# Mutating a nanobody against a DUF1801 protein

The target was a DUF1801 domain-containing protein from Burkholderiales. All structures and binding outcomes here were computed, with no measurements behind them.

Target sequence: MPATYAAIKRAVIDVVDDFASKDDVVDNYKPSGGKLYDAKTKLITLYINDPVLAMMPIRFNKALRKVAGSGWKNVGSLDLMKKKTIGDLIKLACSAAKVTVSAGEPT

Starting nanobody: DVQLVESGGGLVQAGGSLRLSCAASGFTFKPFLDYWGRQAPGKGREWVSGIENRRGDTAYASSVKGRFTISRDNAKNTLYLQMNNLKPEDTALYYCVKLVYYGSRGFYGSPNNYYWGQGTQVTVSS

Modelled complex:
């Protein structure tokens, strides 16, 4: 059963939220009701820089394998480092899951 | 008052080994991520290796993988970098960085949560 863009996007956002800083919006920022992350969100605005991205692979692969299934190709630290936006991570995840991104699906 | 003090640097012949230490004191925050960086003369800062404190996951830059090993001793509050088979291109000021949880909300990666040591010089002669 192939994964969907929506499931991949949700899983990427959940991993990003696990690593994101909430210093500026801690009490007012909630995944379900707070500031909405989207593909254009810059990772640096969440204080996710290259050292944080380098530590992401285990959680990233675990979350994405759960939604992408046996076809998932694990990514490493070098694949994640230098990414600038959530969209960049979604694109990487879609490629690793062999999911084609349609014209109306932001990355 | 948080302090990070690196030690263990020095002059070593190519092929040799060094063990760097980063002793942390004054912490009242819960650690998130420890890492080693380095800066060679005239170059930008390079991330070398990190260890994530919740699960103990480690990662390495490709230039050092297989030669360097990061570890920590929680009882001594000390981070280590074992450097084997050193090469002249490993010559740099090595510094530790500690990211900590800030506040009661658990996991954060804020710039206000970064603590830096002053560094220890490693010089590898050919």
């Amino acid at each position: 059963m192939p994964a969907t863009y929506a499931a991949i996007k949700r899983a990427v956002i959940d991993v990003v939220d696990d690593f994101a800083s909430k210093d500026d919006v801690v009490d007012n920022y909630k995944p379900s009701g707070g500031k909405l992350y989207d593909a254009k969100t810059k990772l640096i605005t969440l204080y996710i820089n290259d050292p944080v991205l380098a530590m992401m692979p285990i959680r990233f692969n675990k979350a994405l394998r759960k939604v992408a299934g046996s076809g998932w190709k694990n990514v490493g630290s070098l694949d994640l480092m230098k990414k600038k936006t959530i969209g960049d991570l979604i694109k990487l995840a879609c490629s690793a899951a062999k999911v084609t991104v349609s014209a109306g699906e932001p990355t | 008052d948080v302090q990070l003090v690196e030690s263990g640097g020095g002059l070593v012949q190519a092929g040799g080994s060094l063990r760097l230490s980063c002793a942390a004191s004054g912490f009242t925050f819960k650690p998130f991520l420890d890492y080693w960086g380095r800066q060679a003369p005239g170059k930008g800062r390079e991330w070398v290796s990190g260890i994530e404190n919740r699960r103990g996951d480690t990662a390495y830059a490709s230039s050092v993988k297989g030669r360097f090993t990061i570890s920590r001793d929680n009882a001594k509050n000390t981070l280590y970098l074992q450097m084997n088979n050193l090469k002249p291109e490993d010559t740099a000021l090595y510094y530790c960085v500690k990211l900590v949880y800030y506040g009661s909300r658990g996991f954060y990666g804020s710039p206000n949560n970064y603590y830096w040591g002053q560094g220890t010089q490693v010089t590898v002669s050919s």

Numbering runs sequentially along each chain and follows no antibody scheme. The starting binder sat against a helical patch. In CDR1, Leu33 rested on target Pro51 and Met55, and Tyr35 on Pro51. Framework Trp47 met target Ala54. In CDR2, Ala59 touched target Met55, and Arg55 lay against the similarly charged target Arg59. In CDR3, Tyr114 hydrogen-bonded to target Asn49.

## Step 1: R105I

Logged R105I. Predicted affinity for the target: maintained. Arg105 in CDR3 had no consistent partner, and isoleucine only grazed target Asp23, suggesting that neither contributed much. The starting design remained the current lead.

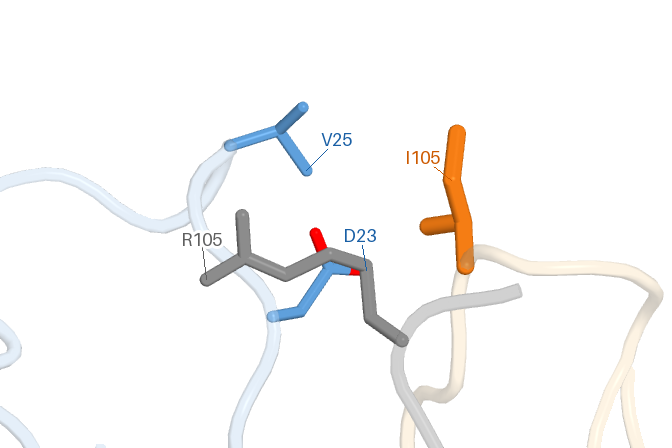
R105I near target Asp23 and Val25, with the old side chain gray, the new one orange and target residues blue. Each close-up shows one of several predicted models, with close polar atoms joined by dashes; the text counts only contacts that most of the models share.

## Step 2: L33Y

The L33Y variant was predicted to bind the target worse. Leucine had fitted against target Pro51 and Met55, whereas the variant could not be placed reliably. The larger aromatic ring may have crowded this nonpolar patch. Leu33 stayed.

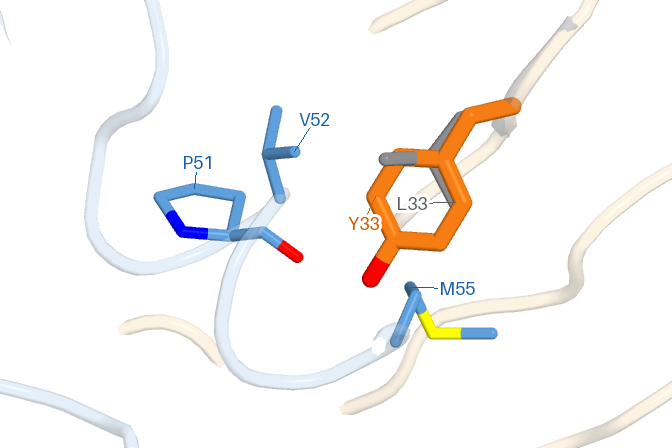
L33Y overlaid on the earlier pose, with target Pro51, Val52 and Met55.

## Step 3: Y114E

With Y114E, the binder was expected to bind far more tightly. Glutamate kept the hydrogen bond from CDR3 to target Asn49, whose amide can donate to a carboxylate, and the binder shifted. A preserved bond does not explain so large a gain, though losing the bulky ring may have allowed better seating. This became the current lead.

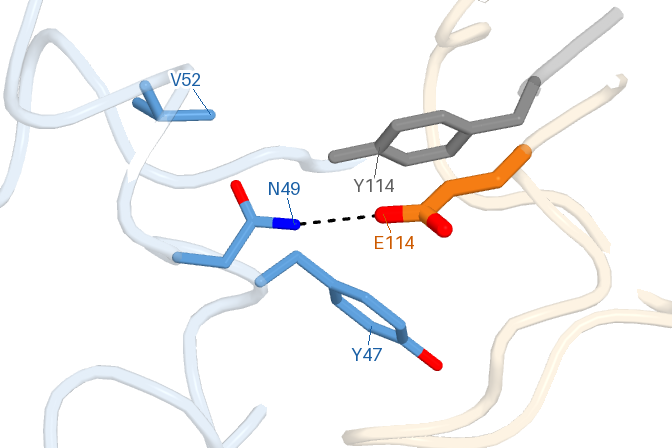
Y114E with target Tyr47, Asn49 and Val52.

## Step 4: L33D

The binder with L33D was predicted to bind far less avidly than the current lead. Leu33 now lay against target Val52 as well as Pro51 and Met55. Aspartate gave no dependable pose, plausibly because burying a charge among nonpolar groups is costly. It was dropped.

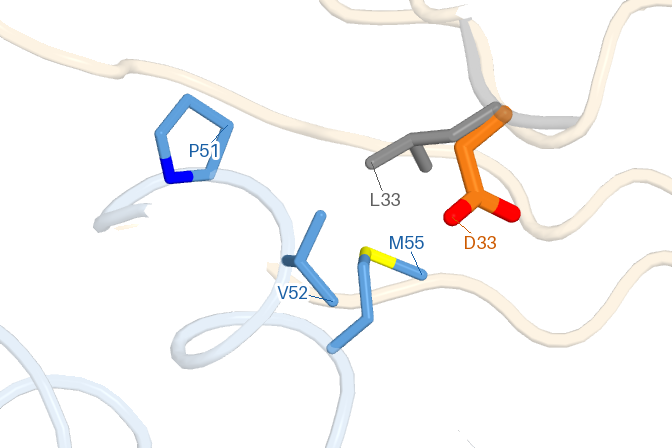
L33D overlaid on the earlier pose, with target Pro51, Val52 and Met55.

## Step 5: A59W

Modelled effect of A59W on target engagement: greatly reduced. The methyl group of CDR2 Ala59 had sat against target Met55. With tryptophan the binder's placement became uncertain, suggesting too little room for an indole ring. Alanine stayed.

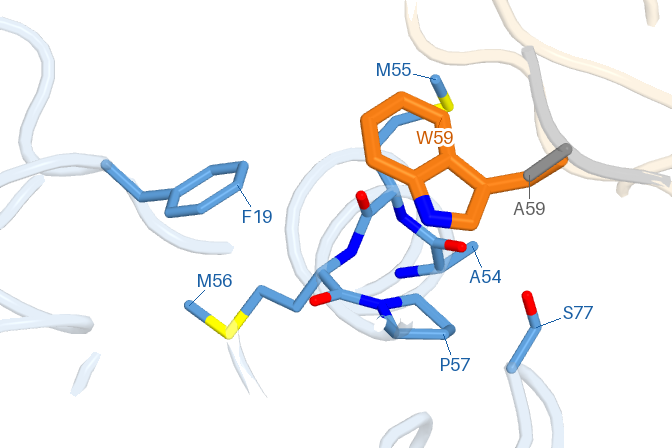
A59W overlaid on the earlier pose, near target Ala54, Met55, Pro57 and Ser77.

## Step 6: R55K

Logged R55K. Predicted affinity: worsened. In the current lead, Arg55 formed a salt bridge with target Asp18. Lysine lost it as the binder shifted, yet stayed against target Arg59, apparently keeping the repulsion without the compensating attraction. Arg55 was retained.

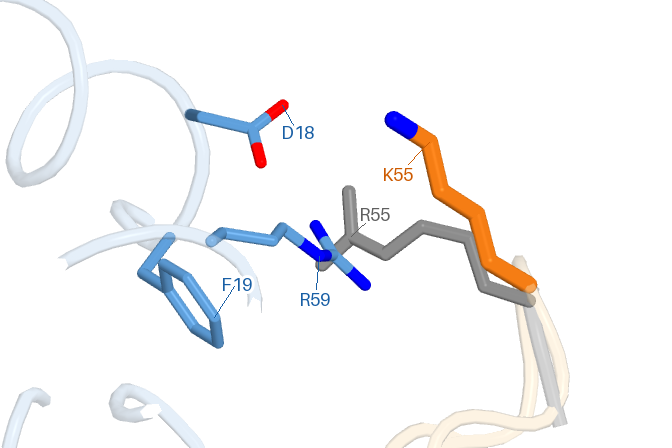
R55K with target Asp18, Phe19 and Arg59.

## Step 7: D57R

The D57R variant was predicted to bind far worse. Asp57 in CDR2 had leaned on target Ile58 and formed a salt bridge with target Arg59. Reversing the charge probably turned attraction into repulsion, although no reliable pose emerged to show it. Asp57 stayed.

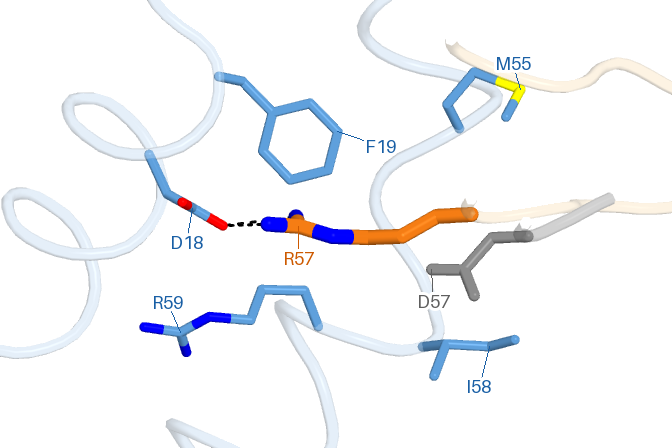
D57R near target Met55, Ile58 and Arg59.

## Step 8: L33R

With L33R, the binder was expected to bind far less tightly. Leucine's fit against target Pro51, Val52 and Met55 gave way to an uncertain placement. This hydrophobic patch seemed to accept positive charge no better than negative, and the mutation was discarded.

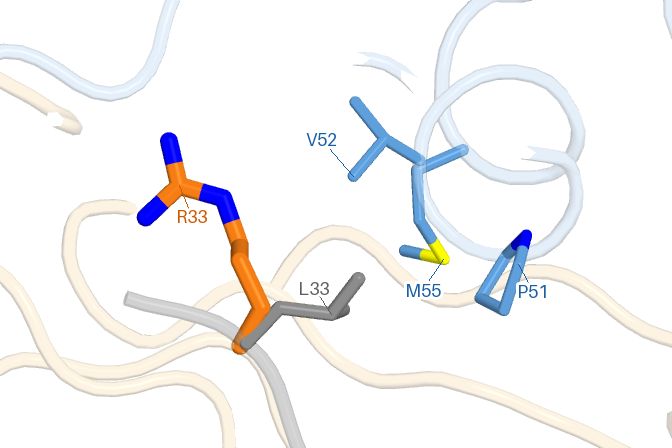
L33R overlaid on the earlier pose, with target Pro51, Val52 and Met55.

## Step 9: N112R

The binder with N112R was predicted to bind more avidly than the current lead. Asn112 in CDR3 had made no lasting contact. Arginine rested on target Ser21 and hydrogen-bonded to the target backbone at Phe19, Ala20 and Tyr47, its length and guanidinium donors likely suiting carbonyls beyond asparagine's reach. The pose moved, and binder Glu52 met target Met55. N112R joined Y114E in the current lead.

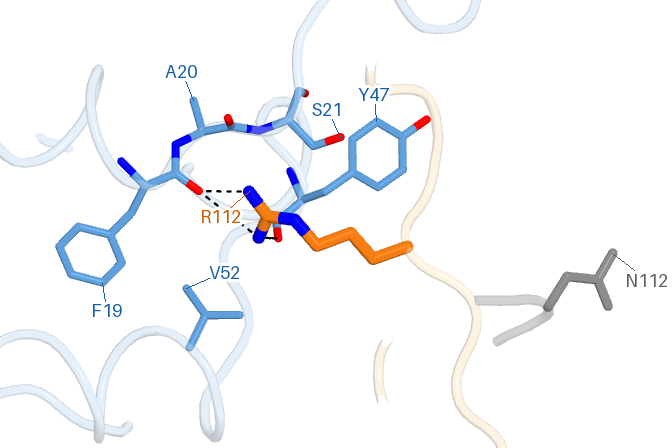
N112R in the new pose, near target Phe19, Ala20, Ser21 and Tyr47.

## Step 10: L33P

Computed effect of L33P on target engagement: sharply reduced. No trustworthy pose replaced the one with leucine against target Pro51, Val52 and Met55. Proline is nonpolar, but it is shorter and may have distorted the CDR1 backbone. Leu33 stayed.

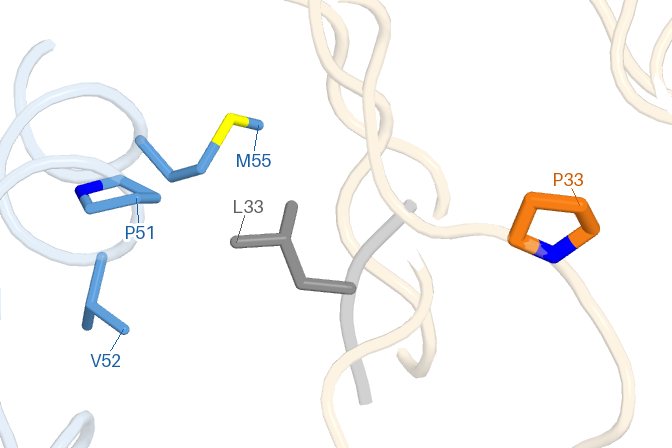
L33P overlaid on the earlier pose, with target Pro51, Val52 and Met55.

## Step 11: D57I

Logged D57I. Predicted affinity: much worse. Isoleucine could in principle pack against target Ile58, but could not replace the salt bridge to target Arg59, and the complex was poorly defined. Together with D57R, this suggested a preference for a small acidic residue. Asp57 was kept.

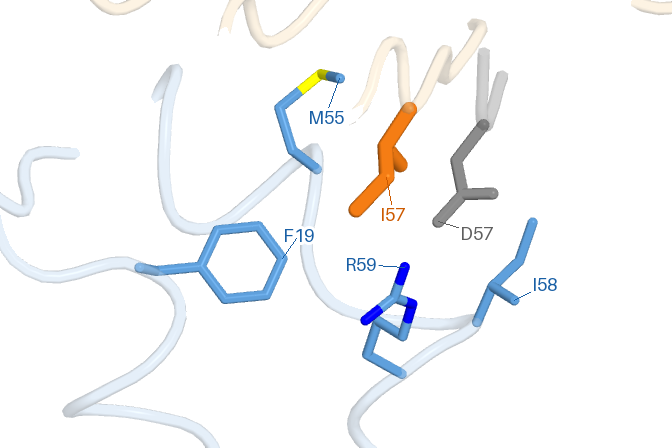
D57I near target Met55, Ile58 and Arg59.

## Step 12: Y35F

The Y35F variant was predicted to bind far worse. Without its hydroxyl, the CDR1 ring still lay on target Pro51, while binder Glu52 lost touch with target Met55. The hydroxyl appeared important, but these contacts did not explain why. Tyr35 stayed.

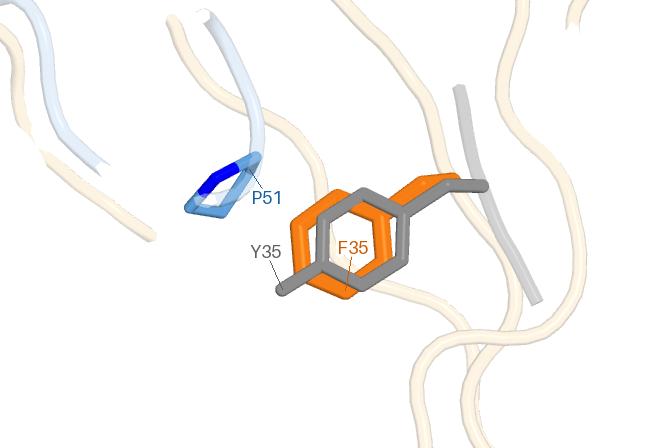
Y35F with target Pro51.

## Step 13: R112Q

With R112Q, the binder was expected to bind less tightly. Glutamine rested on target Tyr47 but lost arginine's hydrogen bonds to the target backbone and its contact with target Ser21. Binder Glu52 also left target Met55. Like asparagine, this shorter amide seemed unable to do the guanidinium's work, so Arg112 stayed.

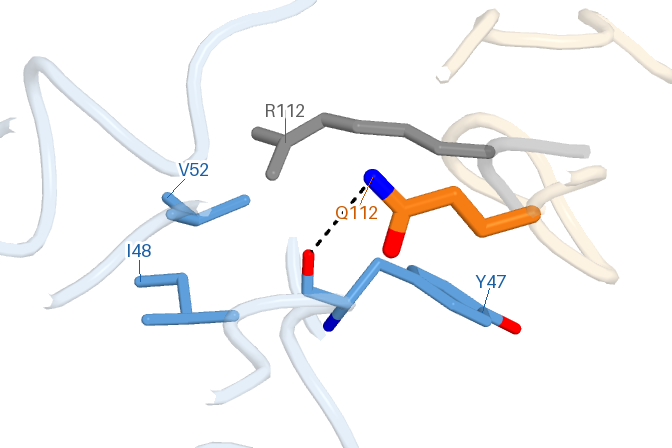
R112Q in the new pose, with target Tyr47, Ile48 and Val52.

## Step 14: S110T

The binder with S110T was predicted to bind about as avidly as the current lead. This CDR3 position bonded to target Ser21 through its own backbone, which threonine preserved. Binder Tyr108 gained packing against target Tyr37 and Leu46 without clear benefit. Ser110 was retained.

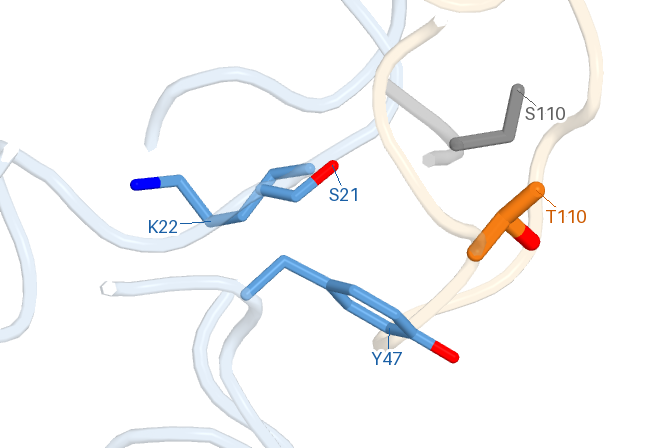
S110T with target Ser21, Lys22 and Tyr47.

## Step 15: A59V

Modelled effect of A59V on target engagement: comparable to the current lead. Valine touched target Pro57 as well as Met55, while binder Glu52 lost its Met55 contact. The site apparently tolerated modest growth, though not tryptophan's bulk. The mutation was not adopted.

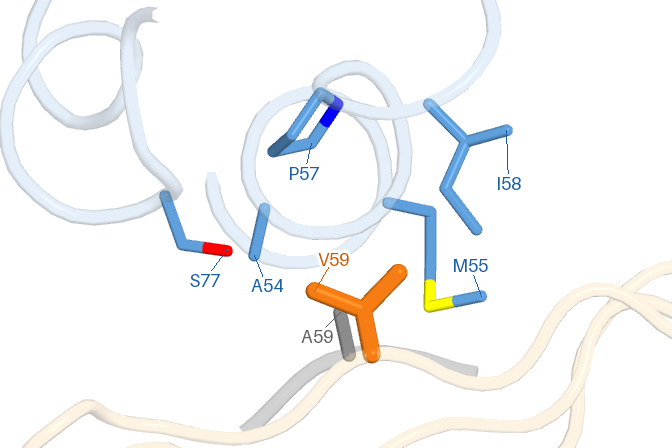
A59V near target Ala54, Met55 and Pro57.

## Step 16: P111R

Logged P111R. Predicted affinity: maintained. Either CDR3 residue lay against target Tyr47, arginine's methylenes perhaps standing in for the proline ring. Binder Glu52 again parted from target Met55, suggesting that contact was dispensable. Pro111 stayed.

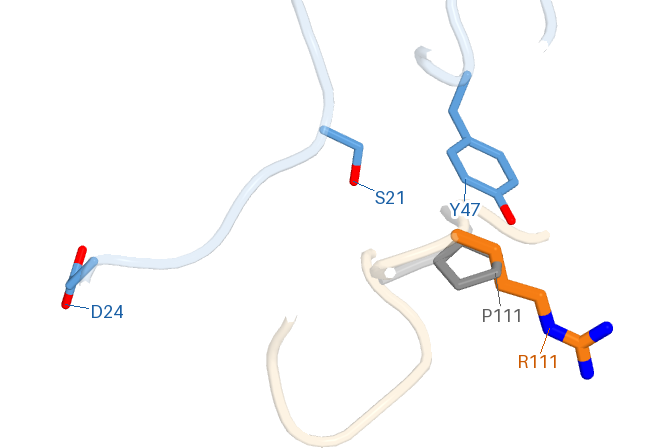
P111R with target Ser21, Asp24 and Tyr47.

## Step 17: G109P

The G109P variant was predicted to bind better. Glycine had only brushed target Ser21, whereas proline nestled against target Leu46 and Tyr47, adding nonpolar surface and possibly stiffening CDR3. Elsewhere, binder Arg54 met target Asp23, binder Tyr101 met target Lys22, and binder Tyr108 hydrogen-bonded to target Asp17, while Arg112 gave up its packing against target Ser21. This became the current lead.

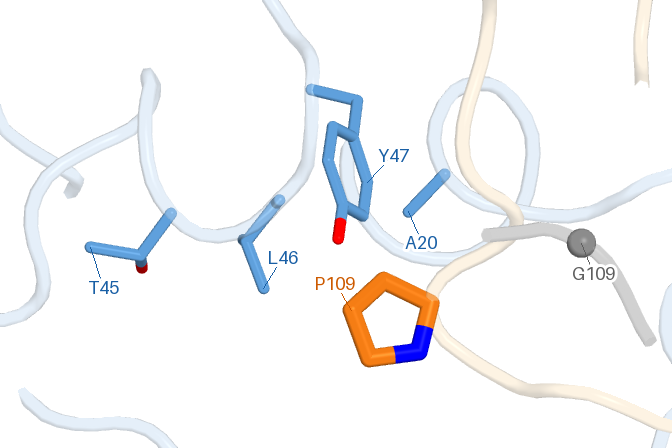
G109P in the new pose, with target Ala20, Thr45, Leu46 and Tyr47.

## Step 18: R54M

With R54M, the binder was expected to bind far less tightly. Arg54 in CDR2 had formed a salt bridge with target Asp18, leaned on target Asp23 and hydrogen-bonded to the backbone of both. Methionine held no stable contact, probably because its side chain lacks both charge and donors. The binder shifted, and its Tyr108 lost target Asp17 and Ala20. Arg54 stayed.

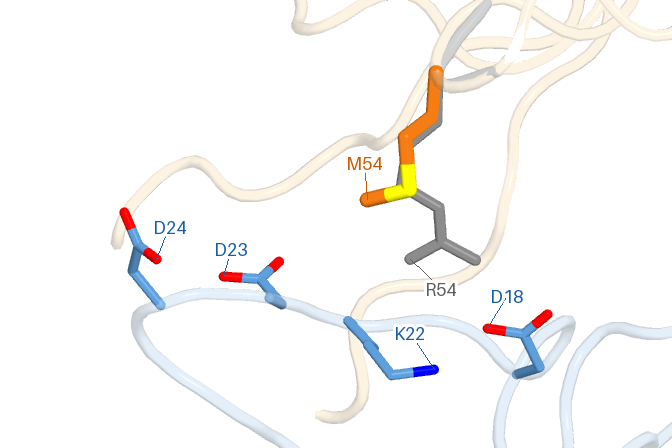
R54M with target Asp18, Lys22, Asp23 and Asp24.

## The final design

The best design was G109P+N112R+Y114E, predicted to bind far better than the start, with a confidently modelled interface.

Final sequence: DVQLVESGGGLVQAGGSLRLSCAASGFTFKPFLDYWGRQAPGKGREWVSGIENRRGDTAYASSVKGRFTISRDNAKNTLYLQMNNLKPEDTALYYCVKLVYYGSRGFYPSPRNEYWGQGTQVTVSS

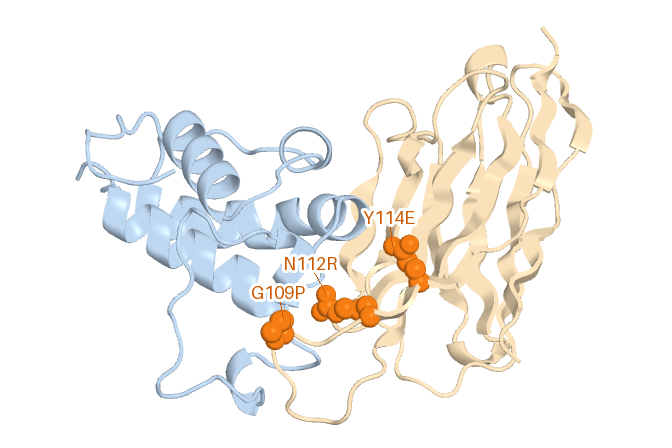
The final complex, with the target pale blue, the binder pale orange and the G109P+N112R+Y114E side chains as orange spheres.

## What this target wants

The predictions favored nonpolar cover over target Pro51, Val52, Ala54 and Met55, supplied by binder Leu33, Tyr35 with its hydroxyl intact, Trp47 and a small residue at 59. Nearby they favored complementary charge: binder Arg54 and Arg55 facing target Asp18. Aspartate was preferred at binder 57, although in the final model it kept only its packing against target Ile58.

In CDR3 they favored proline at 109 against target Leu46 and Tyr47, and arginine at 112, finally bonded to the target backbone at Phe19, Ser21 and Tyr47. Glutamate was strongly preferred to tyrosine at 114, despite not appearing among the final contacts. Binder Tyr101 and Tyr108 added hydrogen bonds and packing but, like Trp47, were never varied. Positions 105, 110 and 111 each tolerated the substitution tried.

The predictions argued against charge, an aromatic ring or proline at binder 33, great bulk at 59, removing the Tyr35 hydroxyl or the Asp57 carboxylate, and replacing the arginine at 54, 55 or 112.